User: A phenylalanine on one of the target's strands lies among valines and other greasy side chains. What protein is this, and what binder do we start from?

Model: The target is a SnoaL-like polyketide cyclase from Scopulibacillus darangshiensis, and the binder is a 76-residue minibinder.

Target: MFISLFASFPTAKFIVERVTCNQRKDADEWDVAVRWRLQGIHEGIGYFGRPSNKPIKILGINHVRVRNEKIVEEWMAFDGMDVLKQIHTNAENTSSD

Starting binder: DEDFSFPIDGEEVSLEELIKLFKKYKKNKKPEKLRRLFKEAAKNSRKRPELFAVFYIIASIFAGPEELIELLSLLQ

In silico complex, binder last:
Amino acid sequence: MFISLFASFPTAKFIVERVTCNQRKDADEWDVAVRWRLQGIHEGIGYFGRPSNKPIKILGINHVRVRNEKIVEEWMAFDGMDVLKQIHTNAENTSSD
Amino acid sequence: DEDFSFPIDGEEVSLEELIKLFKKYKKNKKPEKLRRLFKEAAKNSRKRPELFAVFYIIASIFAGPEELIELLSLLQ
């Protein structure tokens, strides 16, 4: 998953809140779950458009499967709708014809 | 919060320091240094697969097109 959140939030802090790691097969495969937080300012151009200069906080979870020094499977989830709300929803646009 | 220590070039590097190195090499357009960092992280998978996974997540979140070849090299 290559979303490049750094482009949108170049000075954000990345915090690992929790990691769990379990072996799937004897010593061959590992499942790693990571809950993380990204906190910063929307000051870069990227996936979320032109910078709004709004503060943002993103909560995310990844599941990564590791085998033989390779990533064999991965999932990432974060609330993109919540990010959009932080960026766009506090401005009122009242003009409509 | 979790604390991590990454073995990079014979030194133990904190999560915060690792992110600073990644940002530094990305900002300064140092693909060879990024490739070495990726290779070191992959070696962590032998004993500490959680270290490799955390590095991959950071790299995947912060990567742009300049790092894509290095990221793809980690995928099976």

That phenylalanine is Phe14. All structures and binding changes here are computer predictions, not lab measurements. Each round edits the template, meaning the best design so far. Edits are always in the binder, and residues in three-letter form are the target's unless marked otherwise.

User: The first round makes A42V away from the interface, E50K and I58L in helix 3, against Cys21 and Phe14 respectively, and L75H against Ile71. Does this variant lose affinity?

Model: Yes, the predicted loss is large. No reliable pose emerges, so contacts cannot explain it.

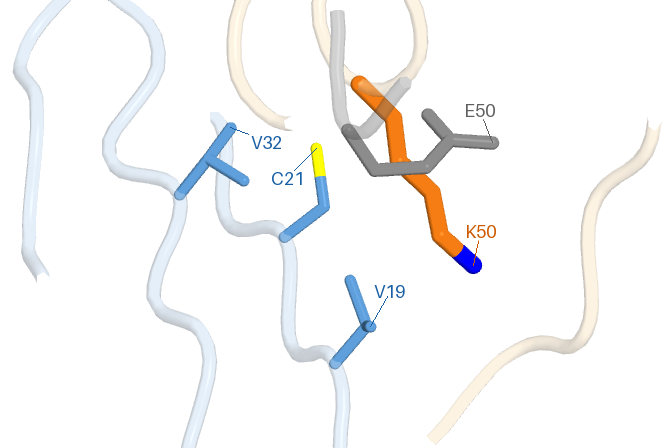
E50K near Val19, Cys21 and Val32, with the old side chain gray, the new one orange and target residues blue. Throughout, dashed lines are the polar contacts of just the one model drawn; the discussion ignores those that don't recur across predictions.

User: Next come D1S at Ile15, D3H with no steady partner, I57T at Phe14, Val34 and Asn62, and S60T at Phe2. How does recognition change?

Model: Predicted recognition improves, and this becomes the template. The binder's Thr57 leaves Phe14 but keeps Val34 and Asn62, its Thr60 stays on Phe2, and its Pro49 gains Val66. Threonine, with both a methyl and a hydroxyl, may suit this partly polar patch, though no edit is isolated.

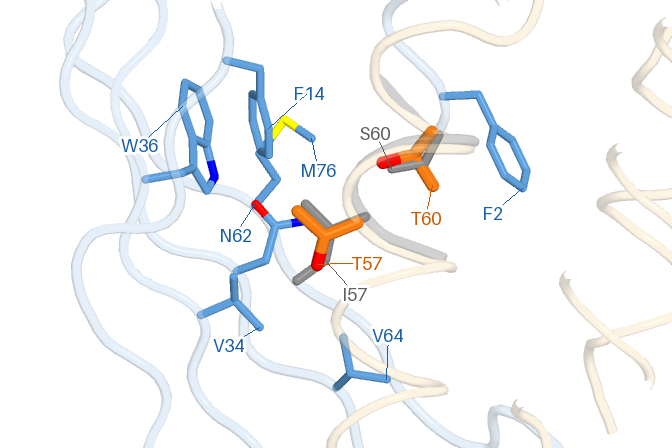
I57T and S60T near Phe2, Phe14, Val34 and Asn62.

User: F4E sits at Val16 and Val19, K47R at Glu69, and L71D at Phe2. I61A changes a residue packed against Leu5, Phe14, Trp36 and Met76, with backbone bonds to Leu5 and Phe6. Is this an improvement?

Model: No, it is predicted to be a big step backward. The alanine touches only Phe6 and Phe14, the backbone bonds vanish, and both new acids largely disengage. Shrinking or charging greasy side chains probably undoes the packing.

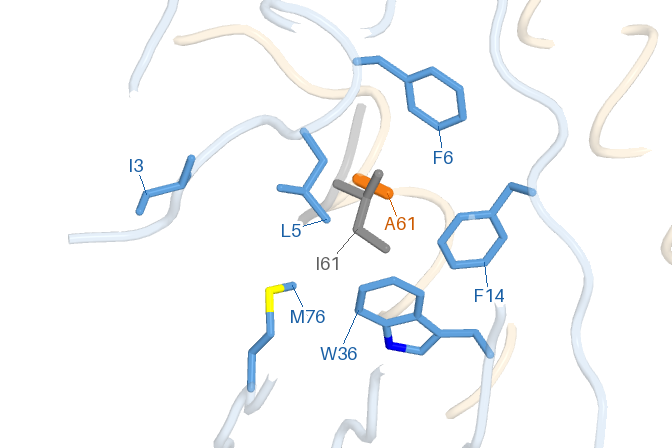
I61A near Leu5, Phe6, Phe14, Trp36 and Met76.

User: Take K47V at Glu69, P49Q at Trp30 and Val66, F52M at Val66 and Glu69 through Ile71, and I58P at Phe14. Do they cost any binding?

Model: Yes, predicted binding falls sharply, with no dependable pose. A proline inside helix 3 may distort it.

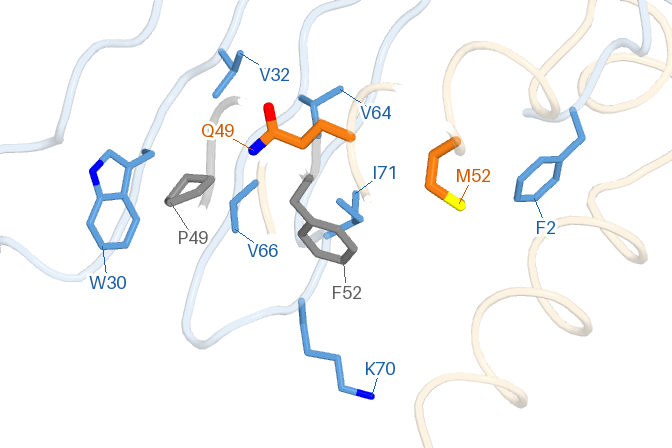
F52M and P49Q overlaid on the template's pose, near Trp30, Val66 and Ile71.

User: E2K changes a residue touching Arg18 and hydrogen-bonded to the Val16 and Val19 backbone. With it come R46Y at a salt bridge to Glu69, V54N grazing Val16, Val19 and Val34, and L74Y at a backbone bond to Ile71. Tell me whether binding is affected.

Model: It seems to be: predicted binding is much weaker, and the model cannot place the binder reliably. Losing favourable charge pairing could contribute.

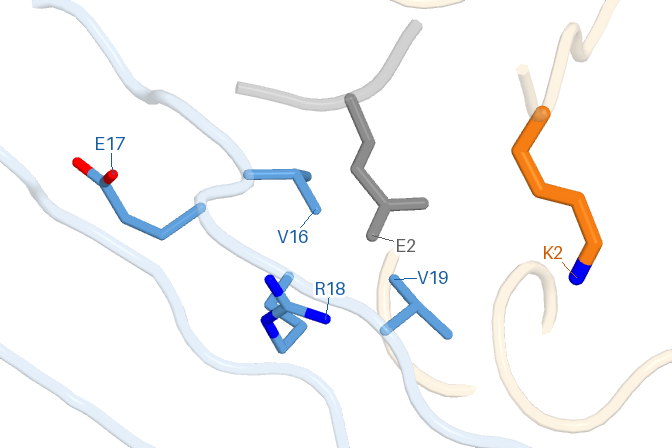
E2K overlaid on the template's pose, beside Val16 through Val19.

User: E2K returns with S1R, which grazes Ile15 through Glu17, L15V at Val16, and K47T at Glu69. Should these be avoided?

Model: Yes, predicted binding drops. Position 2 loses its hydrogen bonds, and the binder's Arg46 loses its salt bridge. Giving up glutamate beside the positive Arg18 may loosen this end of the binder.

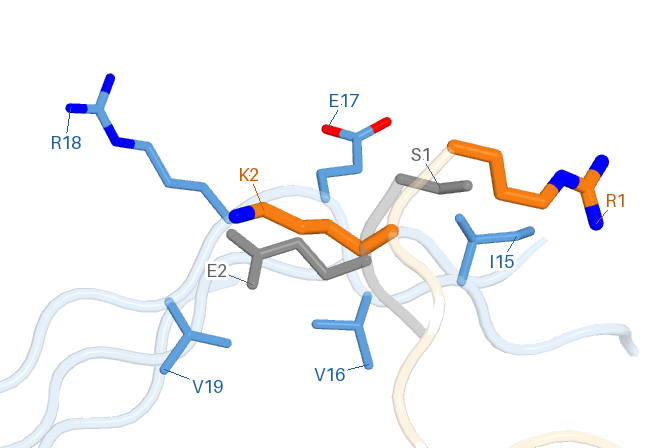
E2K and S1R beside Ile15 through Val19.

User: Now E2K joins L15F at Val16, I61P at the Leu5 and Phe6 backbone bonds, and F62M at Phe6. Is affinity lost?

Model: Yes, predicted affinity plunges, and no credible pose remains. Proline lacks a backbone NH, which could disrupt the bonding at position 61.

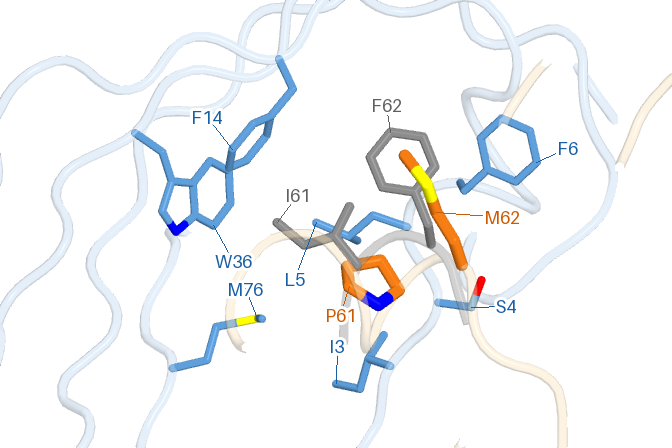
I61P and F62M overlaid on the template's pose, near Leu5, Phe6 and Phe14.

User: How is recognition altered by P49F at Trp30 and Val66, F52Y at Val66 and Ile71, T60V at Phe2, and L74M at Ile71?

Model: Predicted recognition worsens greatly. Without a trustworthy pose, the cause stays unclear.

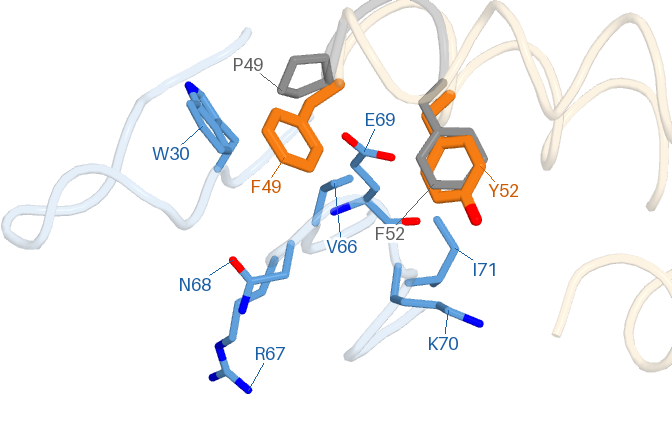
F52Y and P49F overlaid on the template's pose, near Trp30, Val66 and Ile71.

User: K23H changes a helix 1 residue touching Phe6 and bonded to the Ala12 backbone. Add K47G at Glu69, T60P at Phe2, and L74K at Ile71. Does that beat the template?

Model: No, it is predicted to be far worse. The pose shifts, the histidine bonds to the Phe14 backbone instead, and positions 2 and 74 lose their hydrogen bonds. Proline in helix 3 may again be disruptive.

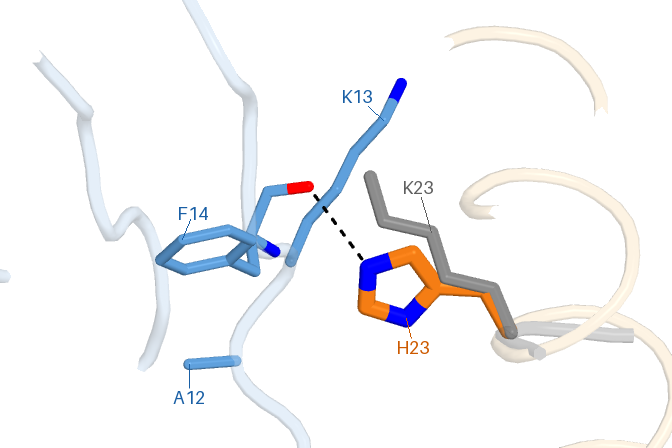
K23H near Ala12, Lys13 and Phe14, with the old binder overlaid on the new pose.

User: Is there a cost to K47R at Glu69, F52N at Val66 and Glu69 through Ile71, L68I at Phe2, and L75Y at Ile71?

Model: Yes, a heavy one in predicted binding. The asparagine only brushes Glu69, position 68 leaves Phe2, and the binder's Arg46 loses its salt bridge. Asparagine probably cannot replace the phenyl ring's fit against Val66 and Ile71.

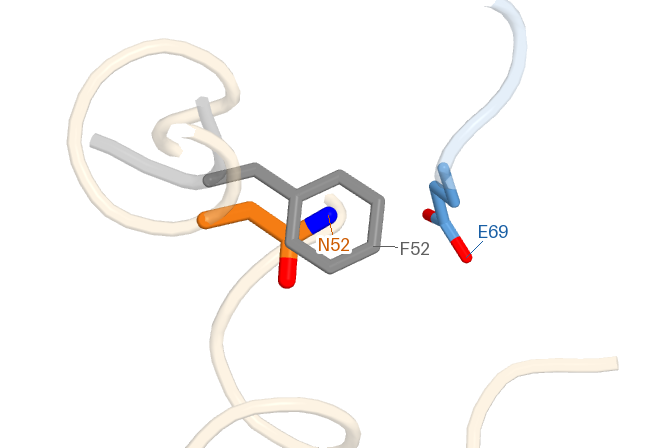
F52N near Glu69, with the old binder overlaid on the new pose.

User: Consider K23Q at Phe6 and Ala12, I58V at Phe14, S73P at a backbone bond to Lys70, and L75I at Ile71. Is binding affected?

Model: It seems so: predicted binding improves, giving a new template. The glutamine bonds to the backbone of Pro10 and Ala12 and packs against Thr11. The valine keeps Phe14, the proline keeps its bond, and the binder's Leu15 and Ile19 gain Phe14 and Phe6 respectively. Glutamine's amide may suit that loop's backbone, but the four edits share the credit.

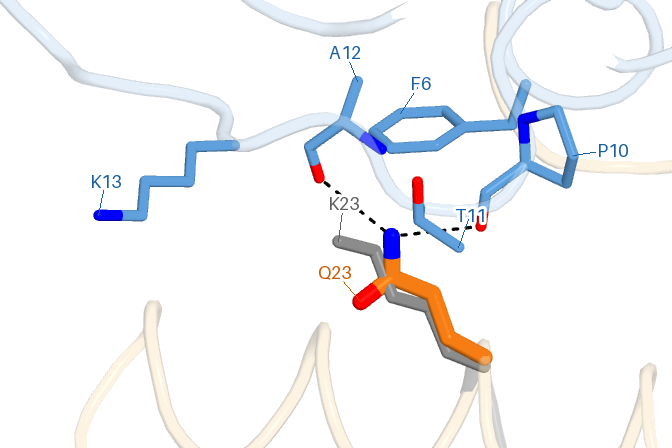
K23Q near Phe6, Pro10, Thr11 and Ala12.

User: Should we avoid E50S at Val19 and Cys21, I61R at Leu5, Phe6, Phe14 and Met76, L71R at Phe2, and L74N at Ile71?

Model: Yes, predicted binding drops steeply. The arginine at 61 forms a salt bridge with Glu74 but abandons Leu5, Phe6 and Phe14, while positions 71 and 74 lose their partners. The charge pair apparently cannot repay the lost packing and backbone bonds.

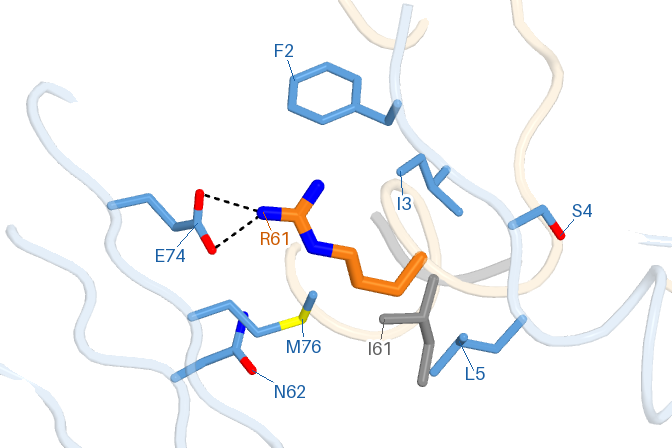
I61R near Leu5, Glu74 and Met76.

User: F52Y returns at Val66 and Ile71, with Y56L at Ile71 and Glu74, I75F grazing Phe2, Lys70 and Ile71, and Q76K at Ile71 and Val72. Does affinity suffer?

Model: Yes, the predicted loss is severe. Positions 52 and 56 keep most contacts, and a backbone bond to Ile71 passes from position 76 to 75. These modest changes do not explain the drop.

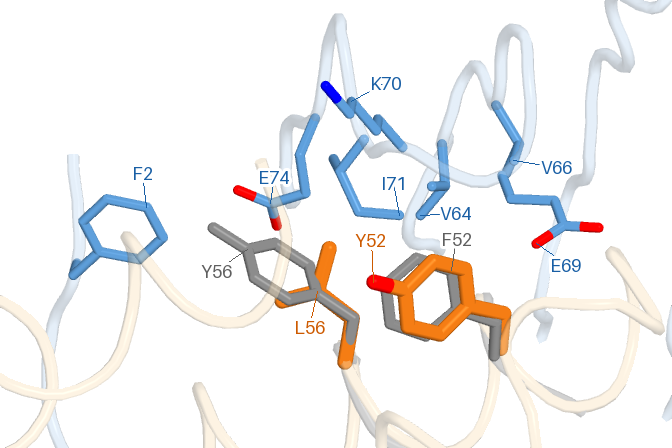
F52Y and Y56L near Val64, Val66, Ile71 and Glu74.

User: What happens to recognition with S1D grazing Ile15 through Glu17, R46H at the Glu69 salt bridge, E50K at Val19 and Cys21, and F62L at Ser4 and Phe6?

Model: Predicted recognition is much worse. The histidine scarcely reaches Glu69, the lysine keeps only Cys21, and the binder's Glu2 loses its hydrogen bonds. Weaker polar anchoring may be responsible.

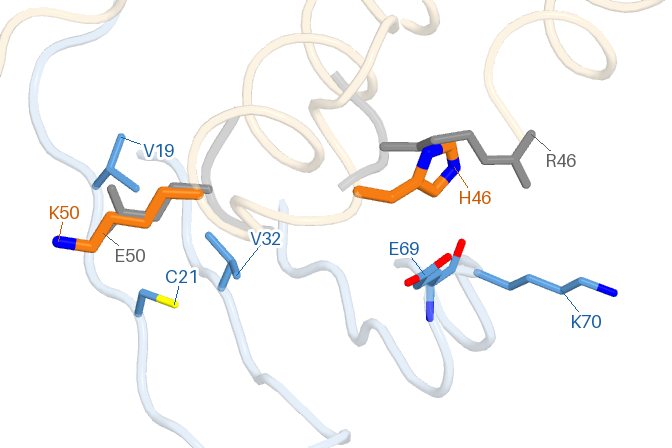
E50K and R46H near Val19, Cys21 and Glu69.

User: Do E2V at Val16, Arg18 and Val19, A53D at Val32 and Val64, A63G grazing Ser4, and L74K at Ile71 improve on the template?

Model: No, the prediction is far poorer, with no settled pose. Aspartate may be too bulky and polar between those valines.

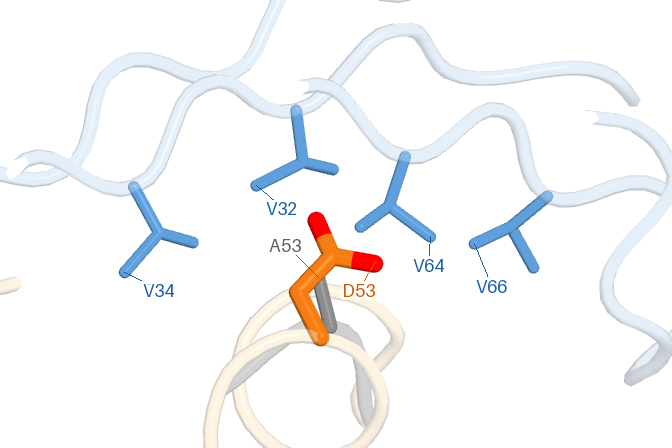
A53D overlaid on the template's pose, near Val32 and Val64.

User: Do we lose binding with F4Y at Val16 and Val19, I19R at Phe6 and Phe14, A53V at Val32 and Val64, and Y56L at Ile71 and Glu74?

Model: Yes, predicted binding falls a long way. The binder docks differently, with the arginine pairing with Glu69 and the valine meeting Phe2, Val34 and Asn62. Extra bulk at 53 or charge at 19 may spoil the earlier fit.

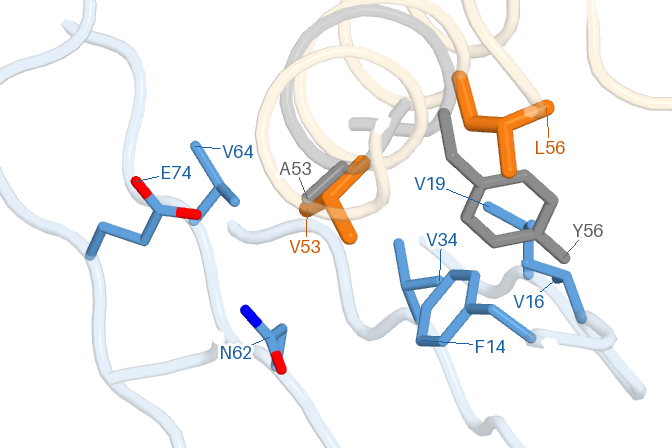
A53V and Y56L near Val16, Val19, Val34 and Asn62, with the old binder overlaid on the new pose.

User: Tell me whether binding changes with E2I at Val16, Arg18 and Val19, Q23F at Pro10 through Ala12, R46K at Glu69, and E50I at Val19 and Cys21.

Model: It appears to: predicted binding weakens. All four still touch the target, but the hydrogen bonds at 2 and 23 and the salt bridge at 46 disappear. Packing alone seems a poor substitute here.

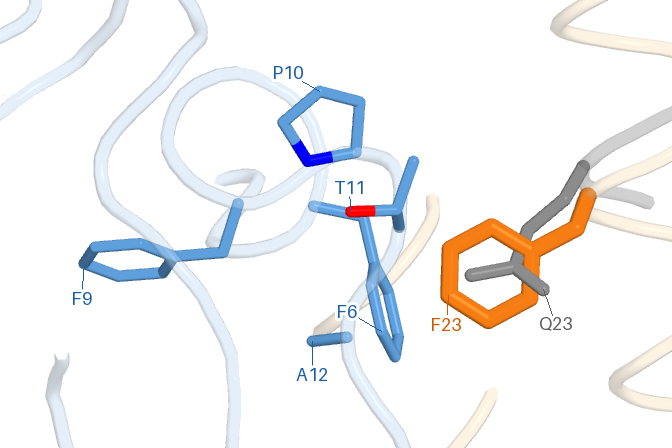
Q23F near Phe6, Pro10, Thr11 and Ala12.

User: Which design is best overall, and what does this target want?

Model: The best carries D1S, D3H, I57T and S60T, plus K23Q, I58V, S73P and L75I. Its predicted binding is far better than the starting binder's, and its interface is modelled with confidence.

Final binder: SEHFSFPIDGEEVSLEELIKLFQKYKKNKKPEKLRRLFKEAAKNSRKRPELFAVFYTVATIFAGPEELIELLPLIQ

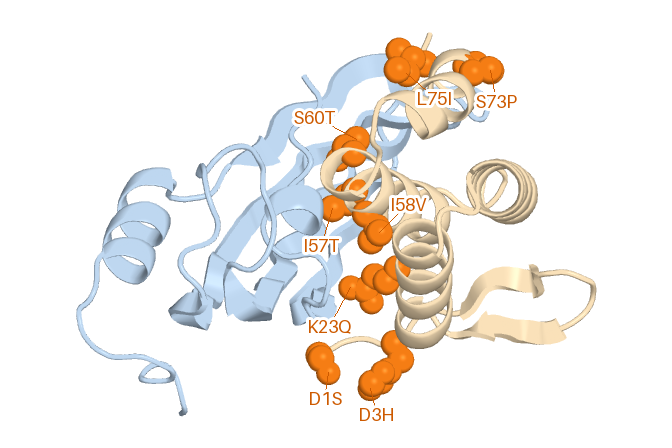
The final complex, with the target pale blue, the binder pale orange and side chains that differ from the start as orange spheres.

Model: Since edits come in groups, lessons about single positions are inferences. The predictions favor a hydrophobic core on the binder: Ile61 against the target's Leu5, Phe6, Phe14 and Met76, Phe52 against its Val66 and Ile71, and a small Ala53 between its Val32 and Val64. The binder's Phe4, Ile19, Val58, Leu68 and Leu71 extend that packing, with threonines at 57 and 60.

Around the edges, they favor polar anchors: glutamate at 2 beside the target's Val16 through Val19, glutamine at 23 for its Pro10 and Ala12 backbone, arginine at 46 for its Glu69, and leucine at 74, bonded through the backbone to its Ile71. They disfavor charges in the greasy patches, new prolines in helix 3, and trading those anchors for packing alone.